Replacements in a helical minibinder against EACC1

The starting design was a 68-residue minibinder, modelled with two helices lying against a mostly helical face of EACC1, an effector-associated constant component from Streptomyces. All structures here were computed, and each outcome reflects a predicted interface score rather than a measured affinity.

Target sequence: MGEVEGLGEGMRIRIETTADEGQGALSDLYKWLRLDADVRRQATMEMVPCGKPGVTMGTVEVIDMFLSQGFSALNLAMSYAAWRAARPAAPPITITVTATGQPLTVDDASQETIRRIVEALQAASAADQAERQVEAGDEAGTSP

Starting binder sequence: SEEALRRTVESLLAWGRRKAPRNGERIAAALREAGEESEEEVERTTERLMQGMTDVFYEFVEAIIAAA

On the binder's first helix, Trp15 and Lys19 engaged an acidic patch formed by target Asp36 and Asp38, while Arg26, Ile27 and Ala30 covered the surface around target Trp32, Ala82 and Ala86. The second helix presented Leu49, Met53, Val56, Phe57 and Phe60 to a largely nonpolar stretch, with Glu59 alongside. This design was the first parent sequence, and only a superior mutant could displace a parent.

The first mutant was R26L/E59R. Binder Arg26 had hydrogen-bonded to the backbone of target Trp32 and rested against Trp32 and Leu35, while binder Glu59 had formed a salt bridge with target Arg115. The mutant was inferior by the score, and could not be placed reliably on the target. Leucine cannot supply that hydrogen bond, and Arg59 may have repelled the target's arginine, so either replacement could have contributed.

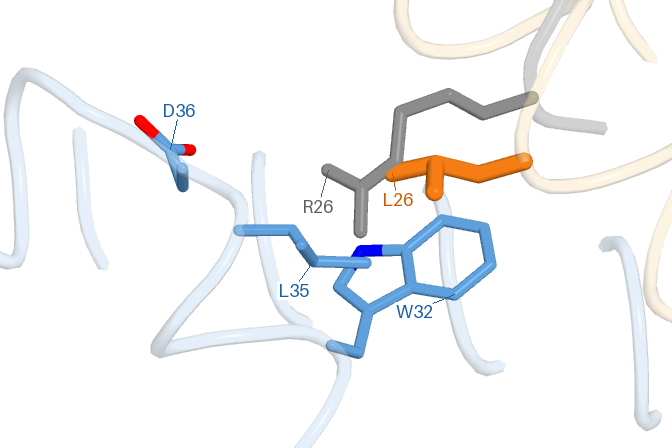
R26L with the old side chain in gray, the new one in orange, and target Trp32, Leu35 and Asp36 in blue. Dashes in these pictures mark polar contacts in a single prediction; only those that persist from model to model count as bonds in the text.

L49I changed a second-helix leucine that lay against target Ala85. By the score it was about level with the parent sequence, which was retained. Ile49 also reached Ala85, suggesting that this contact was indifferent to where the side chain branched.

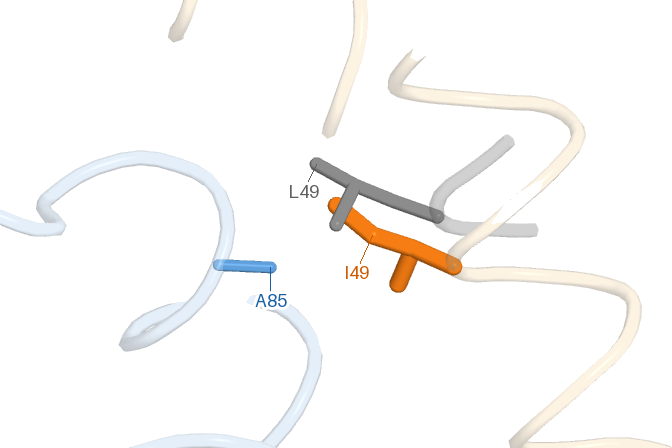
L49I beside target Ala85.

F57G/F60L replaced two aromatic residues on the second helix. Both had touched target Leu74, and Phe60 had also met target Val118. The score rated the pair inferior, and no dependable complex emerged. Lost nonpolar surface or glycine's tendency to loosen a helix might explain this, but the two replacements were not separated.

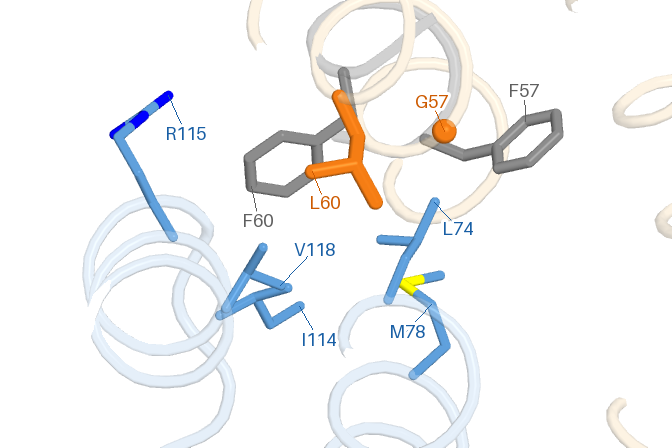
F57G/F60L laid onto the parent's pose, with target Leu74, Met78, Ile114, Arg115 and Val118.

In R26K/F57I, lysine replaced the arginine bonded to the backbone of target Trp32, and isoleucine replaced the phenylalanine beside target Leu74. This mutant came out inferior by the score, with its position uncertain. Lysine keeps the charge but lacks arginine's reach and flat guanidinium group, and β-branched isoleucine can fit awkwardly in a helix. Neither could be blamed alone.

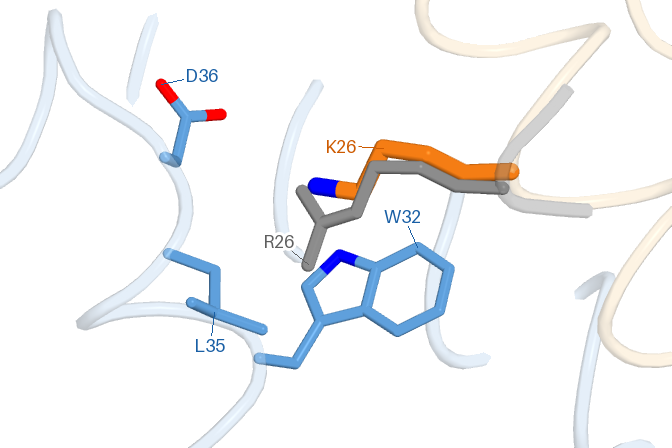
R26K near target Trp32, Leu35 and Asp36.

E37L altered a binder loop residue that had made no consistent contact with EACC1. The score was essentially unchanged, and the replacement was not kept. Leu37 did not engage the target either, which probably explains why removing the charge mattered so little.

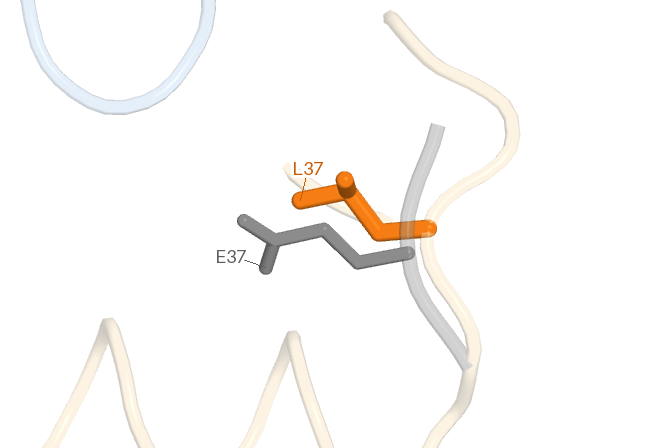
E37L with the old binder laid onto the new pose and no target residue near enough to draw.

M53R replaced the second-helix methionine nestled among target Met78, Ala81 and Ala82. It proved inferior to the parent sequence by the score, and the model did not settle on a binding arrangement. That nonpolar patch offers no partner for a charge, so burying arginine there was probably costly.

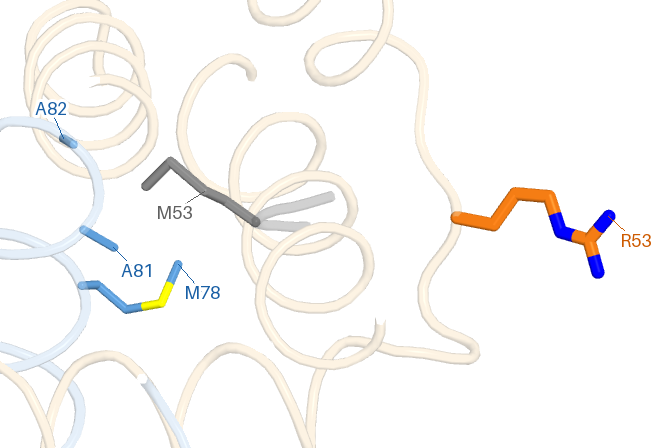
M53R laid onto the parent's pose, facing target Met78, Ala81 and Ala82.

One helical turn along, V56N exchanged the valine that sat against target Gln111 and Ile114. The result was inferior by the score, with a pose too doubtful to read contacts from. Asparagine is similar in size but polar, and its amide may have been a poor neighbor for the target's isoleucine.

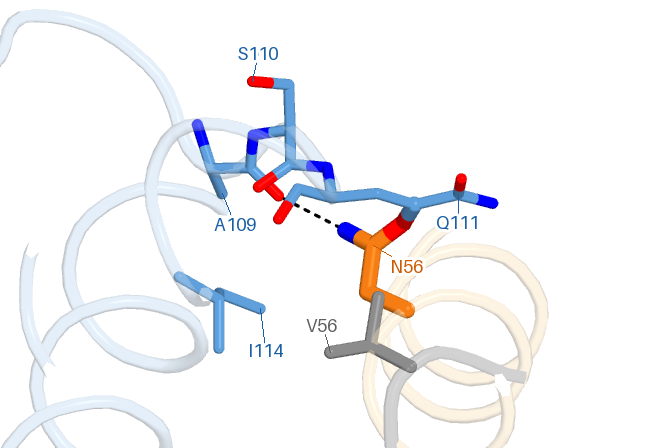
V56N with target Ala109, Ser110, Gln111 and Ile114.

E59T put a short, neutral side chain in place of the glutamate paired with target Arg115. It scored about the same as the parent sequence and was not carried forward. Thr59 held no lasting contact with the target, so the salt bridge appeared dispensable, perhaps because water competes well for such charges.

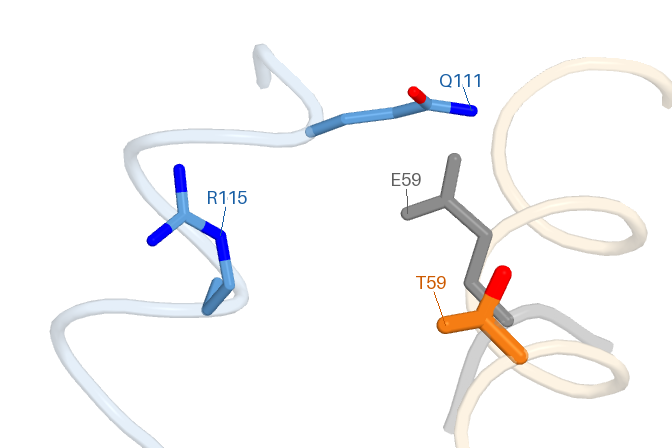
E59T near target Gln111 and Arg115.

D55Y/F60D changed binder Asp55, which had only grazed target Gln111, and binder Phe60, which had covered target Leu74 and Val118. By the score the mutant was inferior, and its placement was unreliable. An acid facing hydrophobic side chains seemed the likelier cause, although this pair could not exclude an effect of the tyrosine.

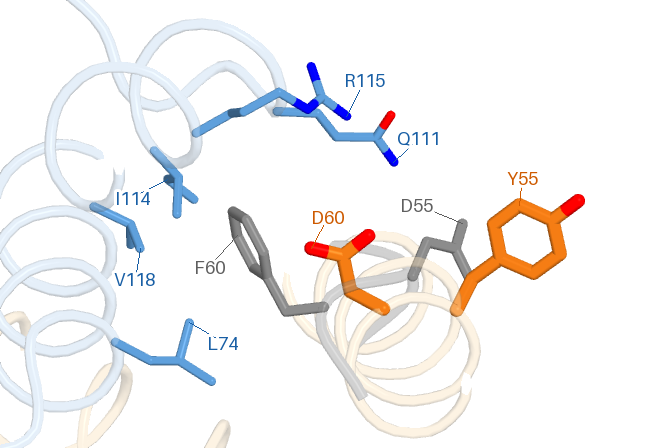
D55Y/F60D laid onto the parent's pose, with target Leu74, Gln111, Ile114, Arg115 and Val118.

F60D was then made alone, removing the ring from target Leu74 and Val118 while retaining binder Asp55. It was inferior by the score and gave no trustworthy pose. The aspartate was thus sufficient to do harm, probably by exchanging a broad hydrophobic contact for a small charged group that prefers water.

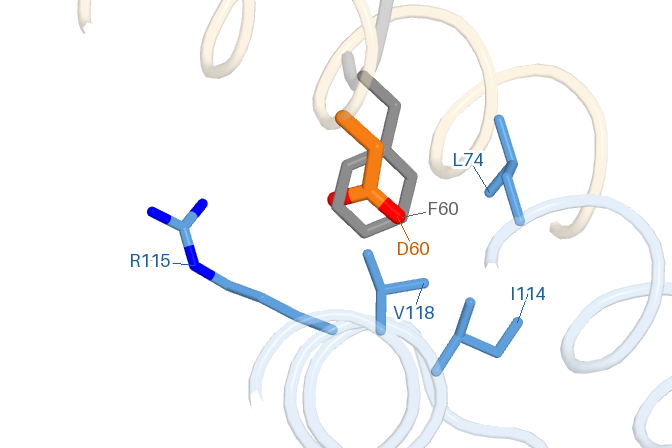
F60D among target Leu74, Ile114, Arg115 and Val118.

R26L/E33L placed two leucines on the first helix. Binder Arg26 had met target Trp32 and Leu35, whereas binder Glu33 had only brushed target Arg87. The combination ranked as inferior by the score, leaving the binding geometry unresolved. The arginine's closer involvement made its loss the more plausible cause, without ruling out the other replacement.

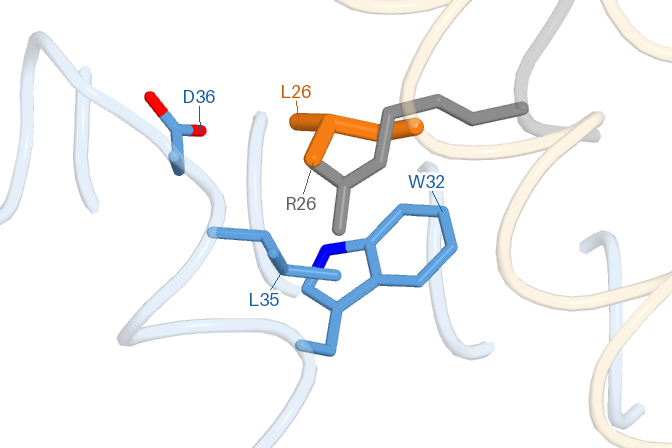
The R26L replacement of R26L/E33L, with target Trp32, Leu35 and Asp36.

R26L by itself changed only the arginine that hydrogen-bonded to the backbone of target Trp32. The single mutant was inferior by the score, and again could not be positioned with confidence. This replacement could therefore have accounted for both earlier pairs containing it. A short hydrophobic side chain apparently could not stand in for arginine's long stem and polar tip.

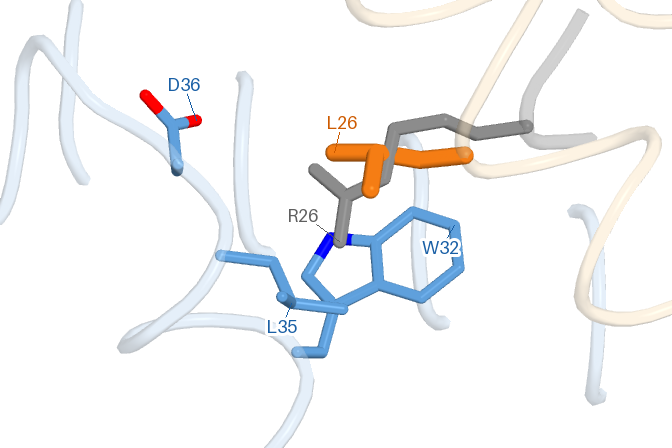
R26L alone, with target Trp32, Leu35 and Asp36.

L49A/F57L reduced the size of two second-helix residues, Leu49 against target Ala85 and Phe57 against target Leu74. This mutant was far superior by the score and became the parent sequence. Ala49 only skimmed target Ala85, and Leu57 lightly touched target Leu74 and Met78. On the first helix, however, binder Asn23 gained contact with target Ala82, and binder Ile27 with target Ala86. Less bulk on one helix may have let the other settle closer, though neither replacement could be credited separately.

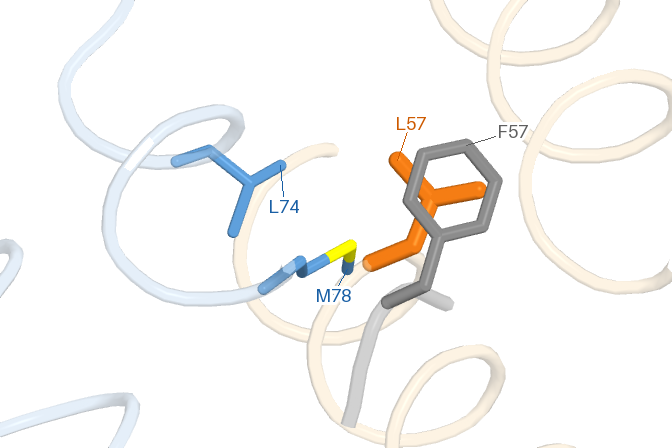
F57L beside target Leu74 and Met78.

On that background, M53Y/V56F introduced two aromatic rings. Binder Met53 had contacted target Met78, Ala81 and Ala82, and binder Val56 had contacted target Gln111 and Ile114. Against the new parent sequence, the mutant was inferior by the score. Phe56 kept the valine's partners and added target Leu74, Met78 and Arg115, while binder Leu12 reached target Phe71 and binder Arg26 formed a salt bridge with target Asp36. Yet Tyr53 retained only target Met78, and binder Ile27 lost its contact with target Ala85. The rings may have propped the binder away from the target's alanines, at a cost the added contacts did not repay.

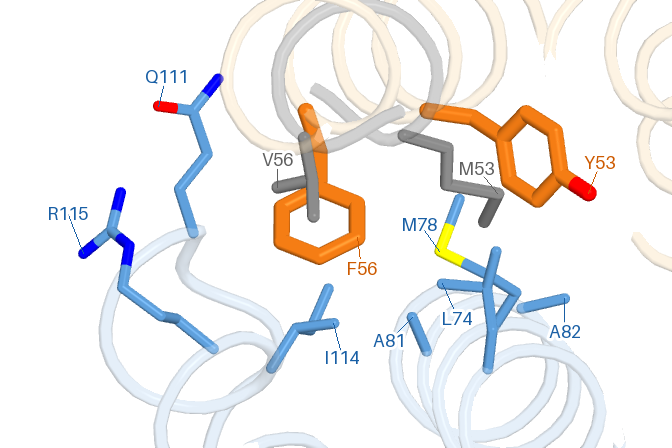
M53Y/V56F with target Leu74, Met78, Ala81, Ala82, Gln111, Ile114 and Arg115.

R26F set a ring where arginine had lain along target Trp32 and Leu35 and bonded to the Trp32 backbone. The score placed it far inferior to the parent sequence. Phe26 still rested on both residues, but the hydrogen bond was gone, and a new salt bridge from binder Arg18 to target Asp38 did not compensate. Together with R26L, this suggested that nonpolar contact alone was insufficient here.

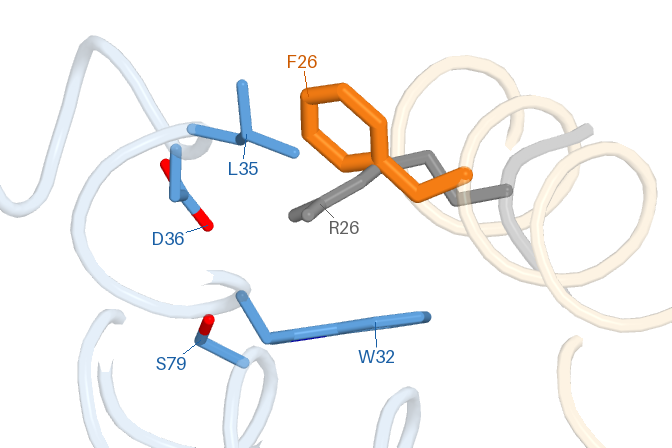
R26F near target Trp32, Leu35, Asp36 and Ser79.

A20I enlarged a first-helix alanine that had no persistent contact with the target. The mutant was superior by the score and was adopted as the parent sequence. Ile20 reached target Met78, probably extending the hydrophobic cover that binder Met53 already gave that residue from the other helix.

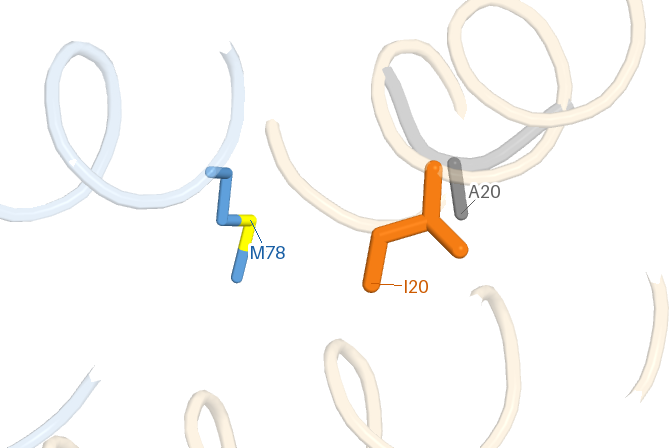
A20I beside target Met78.

The best design overall carried A20I/L49A/F57L. It was far superior to the starting design by the score, and its interface was predicted with confidence.

Final binder sequence: SEEALRRTVESLLAWGRRKIPRNGERIAAALREAGEESEEEVERTTERAMQGMTDVLYEFVEAIIAAA

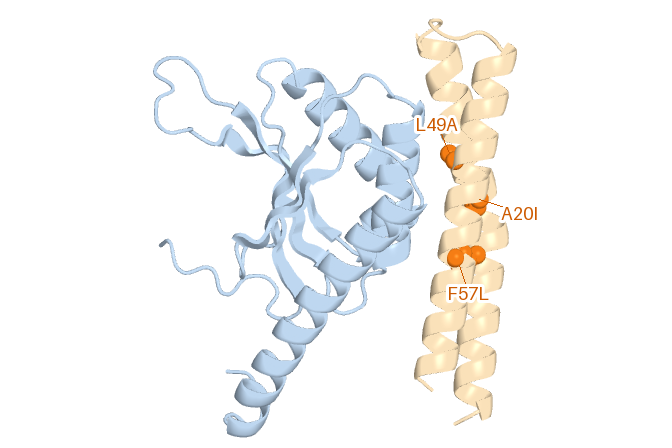
The whole final complex, with the target in pale blue, the binder in pale orange and the side chains that differ from the start as orange spheres.

The predictions favored a binder that fitted closely along the target helix running from Leu74 through Met78 to Ala86. Binder Met53 suited its center as a flexible nonpolar residue, with Trp15 and Ile20 also covering target Met78, and Asn23, Ile27 and Leu31 lying over the target's alanines. Binder position 56 favored a compact hydrophobic side chain against target Ile114, and position 60 a large one, phenylalanine, against target Leu74 and Val118. At binder positions 49 and 57, the smaller alanine and leucine were preferred as a pair.

Among the polar contacts, the predictions most clearly favored binder Arg26, which could both lie against target Trp32 and hydrogen-bond to its backbone. Binder Trp15 and Lys19 still engaged the acidic patch in the final model, though neither was varied, while the salt bridge from binder Glu59 appeared optional. The changes to avoid, by these predictions, were a purely hydrophobic residue at binder position 26, a charge such as arginine at 53 or aspartate at 60, a polar amide at 56, and aromatic bulk at 53 and 56 together.